Interviewer: The starting design is an antibody Fv against the carrier domain of the L-2-aminoadipate reductase large subunit from Eremothecium gossypii.

The target is: SSFSPLEQEIRKIWLDLLPTRPAITSSDESFFDLGGTSILATRMAIVLRNRLNISLALSTIFRYPTVKELAKEISRVR

The starting design is: VH: EVQLVESGGGLVQPGGSLRLSCAASGFTSDLKEINWVRQAPGKGLEWVGEILSFEDPSTTHYAESVKGRFTISRDDSKNSLYLQMNSLKTEDTAVYYCARLVIIETPGLSITLYVDPWGQGTTVTVSS VL: DIVMTQTPLSLSVTPGQPASISCKSSQSLRDPYGKDLLNWVLQKPGQSPQRLIYEISKRASGVPDRFSGSGSGTDFTLKISRVEAEDVGVYYCMQLYNKITFGQGTKLEIK

This is the structural model for those sequences.
Amino acid sequence: SSFSPLEQEIRKIWLDLLPTRPAITSSDESFFDLGGTSILATRMAIVLRNRLNISLALSTIFRYPTVKELAKEISRVR
Amino acid sequence: EVQLVESGGGLVQPGGSLRLSCAASGFTSDLKEINWVRQAPGKGLEWVGEILSFEDPSTTHYAESVKGRFTISRDDSKNSLYLQMNSLKTEDTAVYYCARLVIIETPGLSITLYVDPWGQGTTVTVSS
Amino acid sequence: DIVMTQTPLSLSVTPGQPASISCKSSQSLRDPYGKDLLNWVLQKPGQSPQRLIYEISKRASGVPDRFSGSGSGTDFTLKISRVEAEDVGVYYCMQLYNKITFGQGTKLEIK
Repeated sequence: SSFSPLEQEIRKIWLDLLPTRPAITSSDESFFDLGGTSILATRMAIVLRNRLNISLALSTIFRYPTVKELAKEISRVR
Repeated sequence: EVQLVESGGGLVQPGGSLRLSCAASGFTSDLKEINWVRQAPGKGLEWVGEILSFEDPSTTHYAESVKGRFTISRDDSKNSLYLQMNSLKTEDTAVYYCARLVIIETPGLSITLYVDPWGQGTTVTVSS
Repeated sequence: DIVMTQTPLSLSVTPGQPASISCKSSQSLRDPYGKDLLNWVLQKPGQSPQRLIYEISKRASGVPDRFSGSGSGTDFTLKISRVEAEDVGVYYCMQLYNKITFGQGTKLEIK
């Protein structure tokens, strides 16, 4: 399947954070199912805020933990 | 006041099983990120695993030393978490603590992390 | 996994004298945006661990100002400017960069 530009950006960030560098072939896979810990989720939030210059609440990461869901929510608040 | 109390420790033979409990009081709505940490006699602290319950179903992660043998679960109706330990080895002998990872968003959208509180611990002895 | 190495593993100090504990990580704990995720934990005799220092240098509530933390990247230090009897116990550095791992511990005793 294809990833939107924003989804591709999120996917790249996840690959940089996740130590096993998993294949992320679906936008429906949860960060936490891919090996993301709560600590890595907090680091992801910091990276997203800085690279995308957005005001992203940490709770958003936990509530929308897939690439698809997270991209949709980020698009909504931009 | 937030408190965590472990129970269920005891003496068990190698290859056996044991289930530990972590009962929480004072923060039932905030029991989302709990870790198990153990300490072998005379040794240091070792992380065992975590359970994240921000979304259903809960997700879990484990240290390599226990992966496949230990399972963390949650019972919201009892404000409790469990550590199911199977195929126990003598090297699993330790005091087991549950502890909450605190995640705080601060002004400027920065994030503060620390571990608090720690439970009092429950002792597991694996010996033939 | 990130390995945390503490030195010394044991420290015997005359009351009123300073103490210094080193913690080194196998990789940088620096966040891409400059935030280091290193904590210090104290386990007093017969007690469960308790938080001492977070974010390298910030004291937890109730921790006396004789405790200070410093460092960056891979090298971190906990200092006690004037050791008191209540300071005995085992000190652990703890990283929160990708999951939780601990140093081996430094046992502080009064001589």

How does it sit?

Designer: Every structure and outcome here comes from a prediction model, with nothing measured in a lab. HC and LC mark the binder's heavy and light chains, each numbered sequentially. HC L101, HC L113 and LC L96 gather around target I39. HC E105 forms a salt bridge with target R49, LC Y97 hydrogen-bonds to target R43, and HC F54 rests against target F62.

Interviewer: What does HC L113->D do to the CDR-H3 leucine against target I39?

Designer: Computed binding goes down sharply, and the mutant has no reliable pose. Burying a charge beside isoleucine probably costs too much.

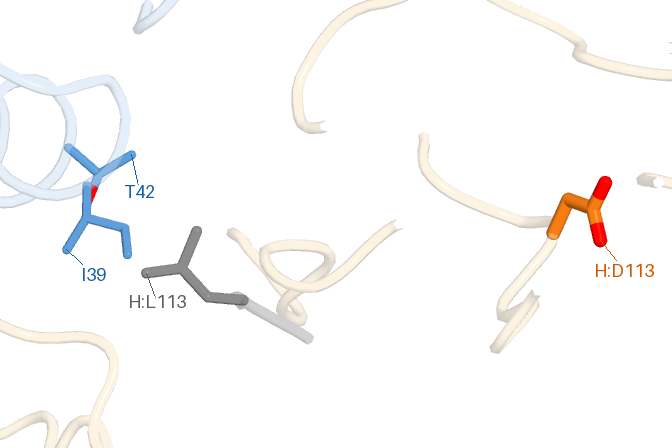
HC L113->D laid onto the earlier pose, with the old side chain gray, the new one orange, and target I39 and T42 blue. Throughout, dashed lines are the polar contacts of just the one model drawn; the discussion ignores those that don't recur across predictions.

Interviewer: LC D31, in CDR-L1, only grazes target R43 and I46. What about LC D31->S?

Designer: It scores far below the running best, with no dependable placement. Such light contacts don't explain that, though the acid may help attract target R43 or shape its own loop.

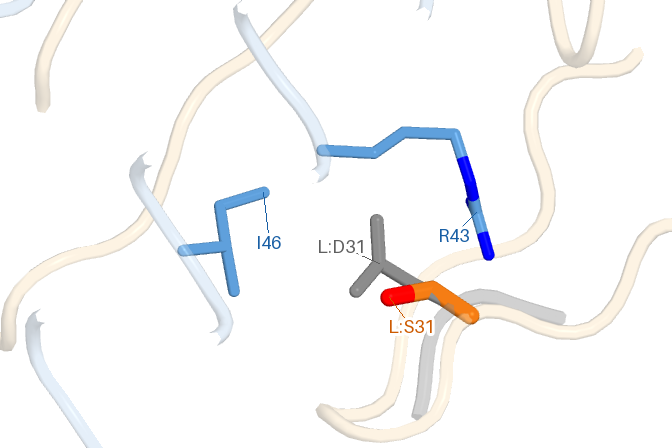
LC D31->S near target R43 and I46.

Interviewer: And HC L101->E, at the other CDR-H3 leucine touching target I39?

Designer: The modelled interface deteriorates badly, leaving the pose uncertain. A carboxylate likely sheds water here without finding a compensating partner.

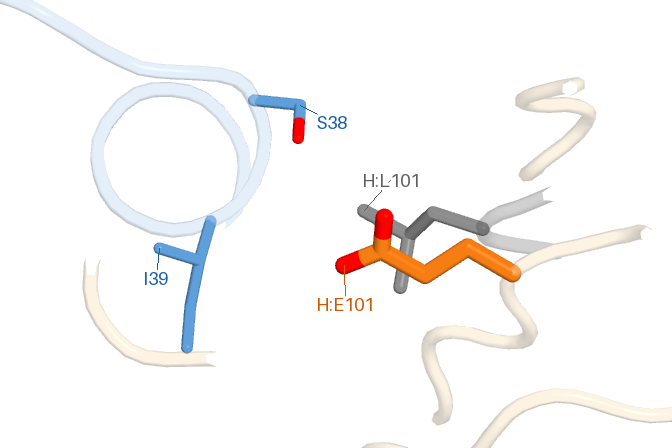
HC L101->E beside target S38 and I39.

Interviewer: Suppose HC L101->K replaces that leucine, together with HC F54->Y in CDR-H2, against target F62.

Designer: Computed binding is about the same, so neither is kept. The pose shifts: the tyrosine meets target L58 and F62, the lysine just brushes target S38 and I39, and contacts come and go elsewhere. Flexible lysine may steer its charge clear, or the tyrosine may offset a loss.

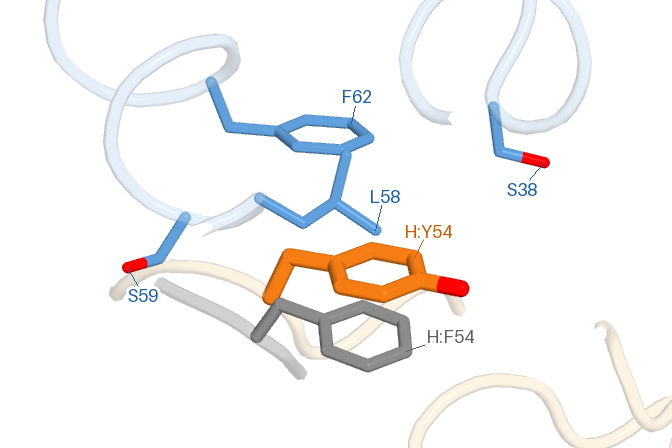
HC F54->Y with target S38, L58, S59 and F62, the old binder laid onto the new pose.

Interviewer: HC E105 holds target R49 and the backbone of target L58, while LC Y97 bonds to and lies against target R43. What happens with HC E105->W plus LC Y97->E?

Designer: The mutant is a far poorer predicted binder and cannot be placed reliably. Lost polar bonds are a plausible cause, but the pair doesn't separate the blame.

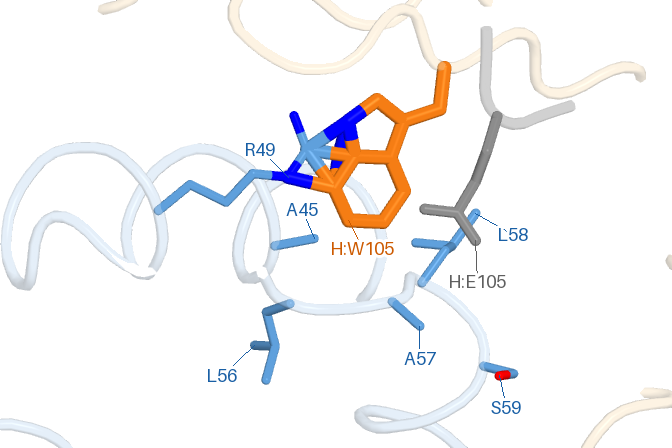
HC E105->W among target A45, R49, L56, A57, L58 and S59.

Interviewer: HC L109, in CDR-H3, touches target R49 and S55, and its backbone bonds to that arginine. How does HC L109->I fare?

Designer: It scores level with the running best and isn't retained. Isoleucine meets target V47, N50 and R51 instead, apparently an even trade.

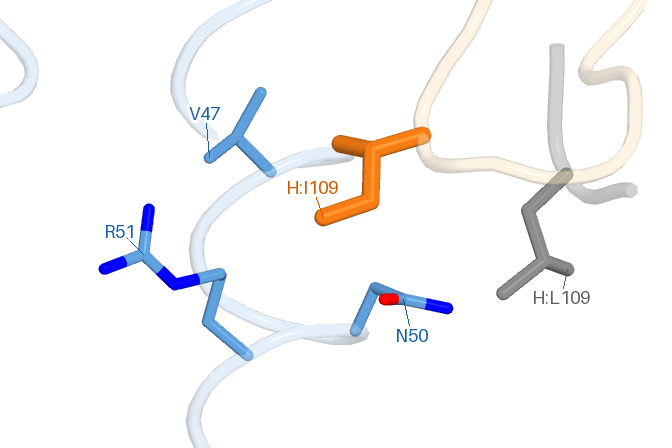
HC L109->I with target V47, N50 and R51, the old binder laid onto the new pose.

Interviewer: What about LC L96->Y, where CDR-L3 meets target I39?

Designer: It is predicted to impair binding. Tyrosine still touches target I39, and contacts appear elsewhere, but LC N98 loses target L40. The larger ring may crowd this spot.

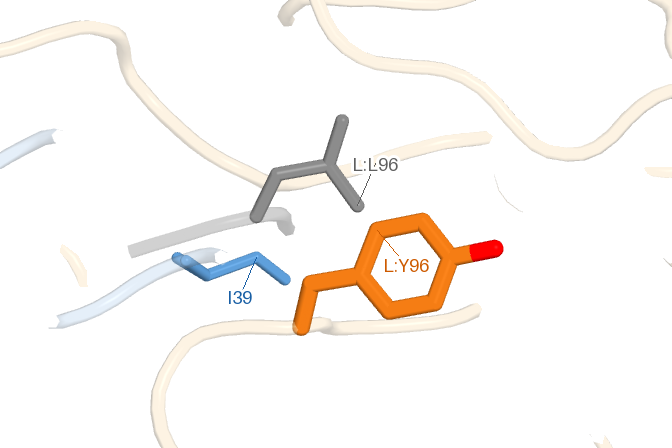
LC L96->Y beside target I39.

Interviewer: And LC L96->D, at that same contact with target I39?

Designer: Computed binding goes down steeply, and no trustworthy pose emerges. The position seems to prefer a moderately sized hydrophobic residue, tolerating extra bulk better than an acid.

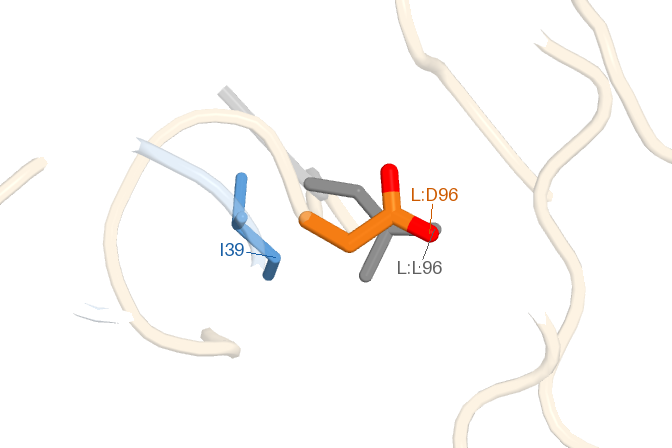
LC L96->D laid onto the earlier pose, beside target I39.

Interviewer: What if HC L101->Y and HC E105->Y replace the leucine on target I39 and the glutamate holding target R49 and L58?

Designer: The mutant scores far below the running best, its placement unresolved. Crowding, the missing salt bridge or both could be responsible.

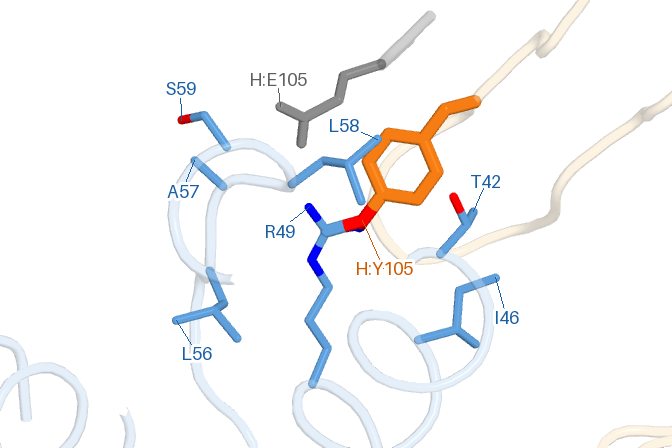
HC E105->Y among target T42, I46, R49, L56, A57, L58 and S59.

Interviewer: HC E50 skims target T37 and S38. LC N98 touches target L40 and bonds through its own backbone to target T37. What do HC E50->Q and LC N98->L do?

Designer: The modelled interface holds steady, and neither is carried forward. Glutamine skims target T37, leucine keeps both of the asparagine's contacts, and LC D31 gains a salt bridge to target R43. A backbone bond can survive a side-chain swap, which may explain the tolerance.

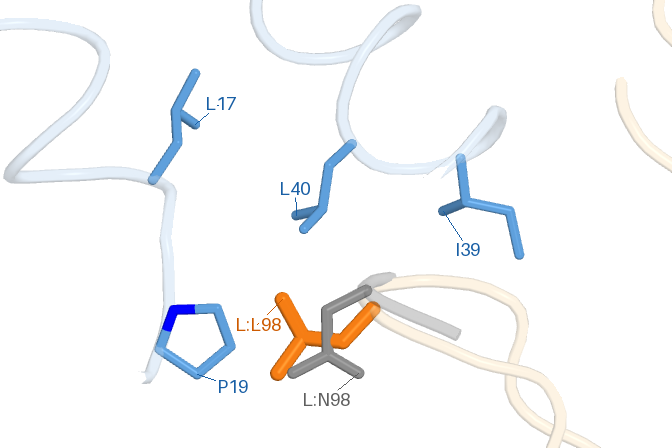
LC N98->L near target L17, P19, I39 and L40.

Interviewer: How about HC E105->S alone, where CDR-H3 holds target R49 and L58?

Designer: It is predicted to impair binding severely, with no credible pose, so the start remains the running best. Small serine fares like the pairs containing bulky rings here, suggesting that glutamate's charge and reach matter.

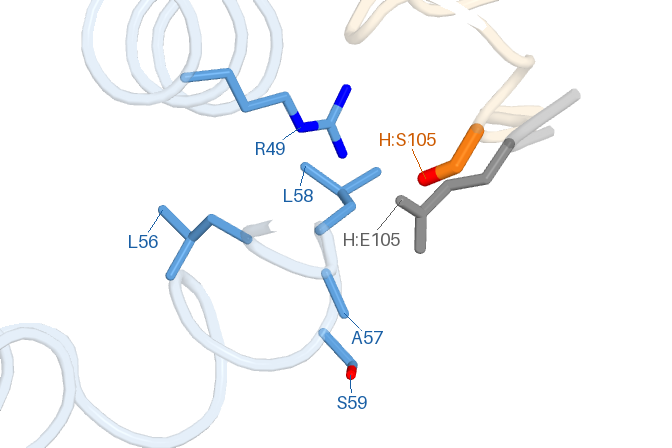
HC E105->S laid onto the earlier pose, with target R49, L56, A57, L58 and S59.

Interviewer: LC P32, in CDR-L1, hardly reaches target R43 and V47. What follows from LC P32->E?

Designer: The modelled interface improves, and this mutant becomes the running best. Glutamate forms a salt bridge with target R43 and lies against target I46 and V47, although LC Y33 loses that valine. It probably suits this helix by offering both a countercharge and a short hydrocarbon stem.

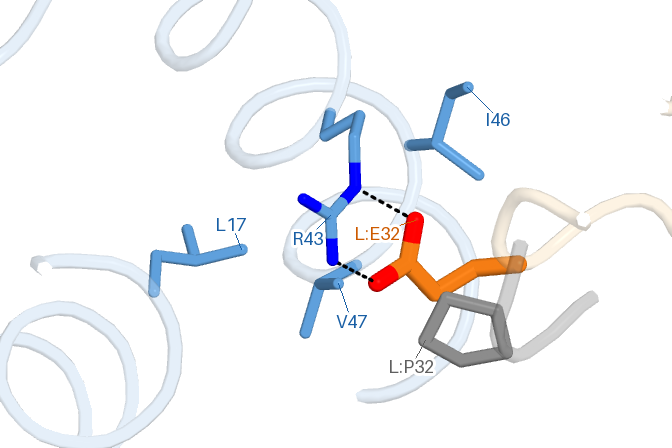
LC P32->E with target L17, R43, I46 and V47.

Interviewer: Its neighbor LC Y33 now touches target I46 and N50. What does LC Y33->R change?

Designer: Computed binding is essentially unchanged, so tyrosine stays. Arginine keeps the contact with target I46, suggesting that a ring isn't required.

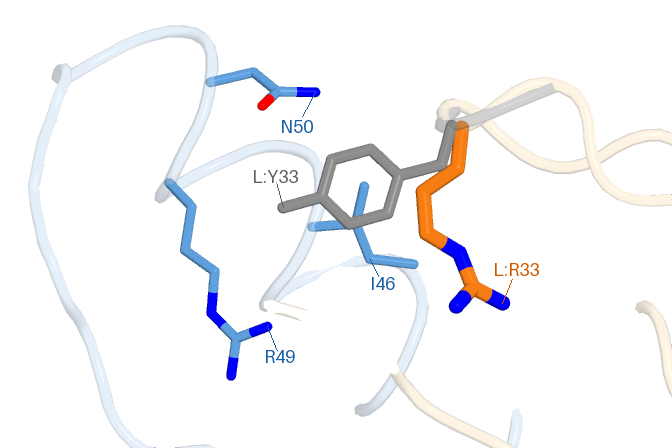
LC Y33->R near target I46, R49 and N50.

Interviewer: HC P57, in CDR-H2, has no consistent target contact. What about HC P57->R?

Designer: This mutant is a better predicted binder and takes over as the running best. Arginine hydrogen-bonds to the backbone of target R63, while HC L31 and HC L52 gain contact with target F62. Its reach likely helps, and removing proline may also let the loop settle closer.

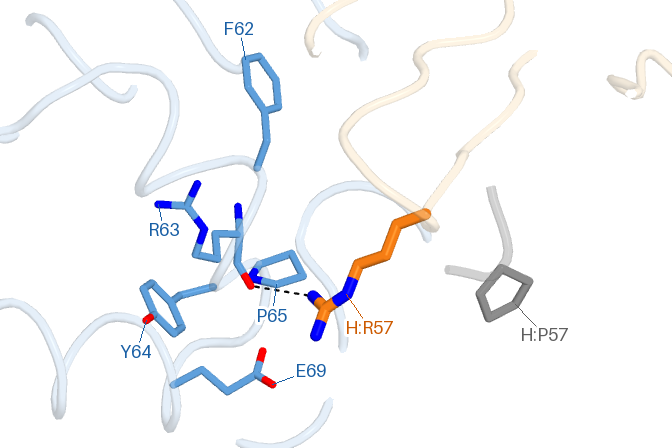
HC P57->R with target F62, R63, Y64, P65 and E69, the old binder laid onto the new pose.

Interviewer: In that model LC E32 touches target V47 and N50, and LC Y33 touches target I46. How do LC E32->N and LC Y33->W fare together?

Designer: The modelled interface deteriorates, and both are dropped. Each new residue rests on target I46. Losing the acid near target R43 may matter, but so may tryptophan's bulk.

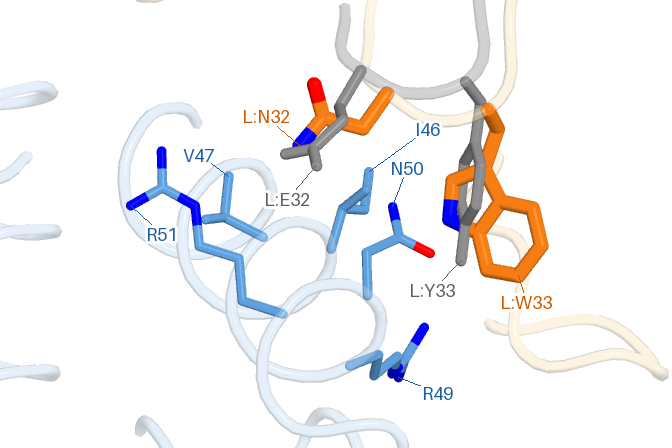
LC E32->N and LC Y33->W with target I46, V47, R49, N50 and R51.

Interviewer: HC E33, in CDR-H1, touches and hydrogen-bonds to target S38, while LC K99, in CDR-L3, brushes target T37 and I39. What of HC E33->V with LC K99->T?

Designer: Computed binding goes up, and both join the running best. Valine touches target S38 without the hydrogen bond, and threonine keeps the lysine's faint contacts. Having fewer charges to strip of water may help, but neither substitution can be credited alone.

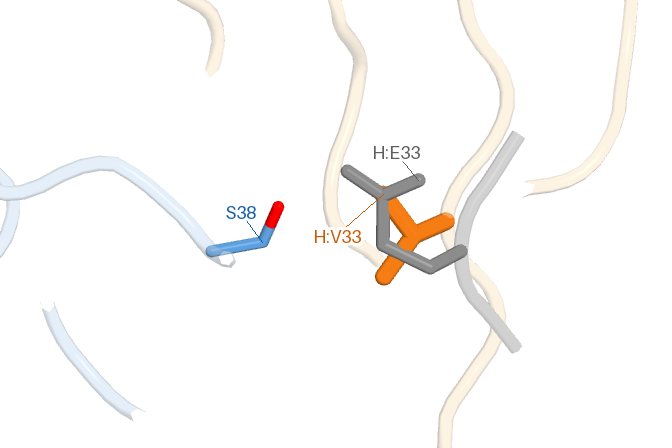
HC E33->V beside target S38.

Interviewer: And LC I56->A, at a CDR-L2 position with no lasting target contact?

Designer: It scores about even with the running best, so isoleucine stays. Alanine makes no regular contact either, which probably explains the indifference.

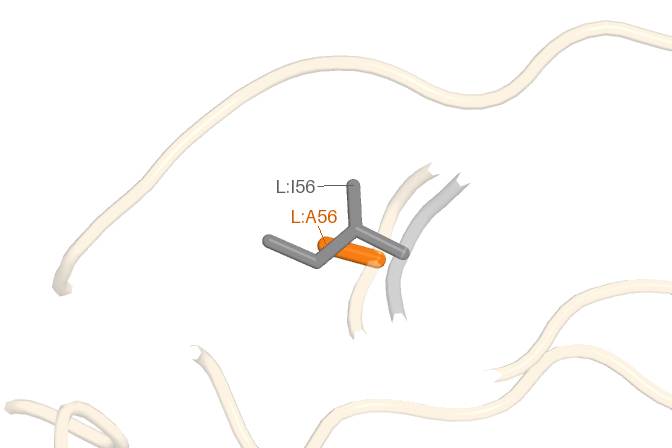
LC I56->A, with no target residue close enough to draw.

Interviewer: Which design ranks highest overall?

Designer: The one combining LC P32->E, HC P57->R, HC E33->V and LC K99->T. It scores far above the start, and its interface is confidently predicted.

Its sequence is: VH: EVQLVESGGGLVQPGGSLRLSCAASGFTSDLKVINWVRQAPGKGLEWVGEILSFEDRSTTHYAESVKGRFTISRDDSKNSLYLQMNSLKTEDTAVYYCARLVIIETPGLSITLYVDPWGQGTTVTVSS VL: DIVMTQTPLSLSVTPGQPASISCKSSQSLRDEYGKDLLNWVLQKPGQSPQRLIYEISKRASGVPDRFSGSGSGTDFTLKISRVEAEDVGVYYCMQLYNTITFGQGTKLEIK

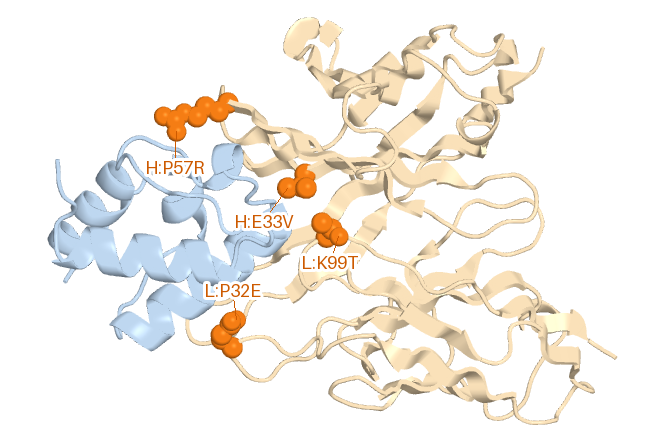
The final complex, with the target pale blue, the binder pale orange, and side chains that differ from the start as orange spheres.

Interviewer: What does this target want from a binder?

Designer: The predictions favor leucines at HC 101, HC 113 and LC 96 around target I39, and acids facing the target's arginines: HC E105 at target R49, and LC E32 at target R43, with LC D31 kept alongside. LC Y97 also holds target R43, though it is never changed alone. Elsewhere they favor hydrophobic contacts around target F62, a long hydrogen-bond donor at HC 57 for the backbone of target R63, and, as a pair, small uncharged residues at HC 33 and LC 99. They argue against acids in place of those three leucines, a bulky ring at LC 96, and giving up the carboxylate of HC E105 or LC D31.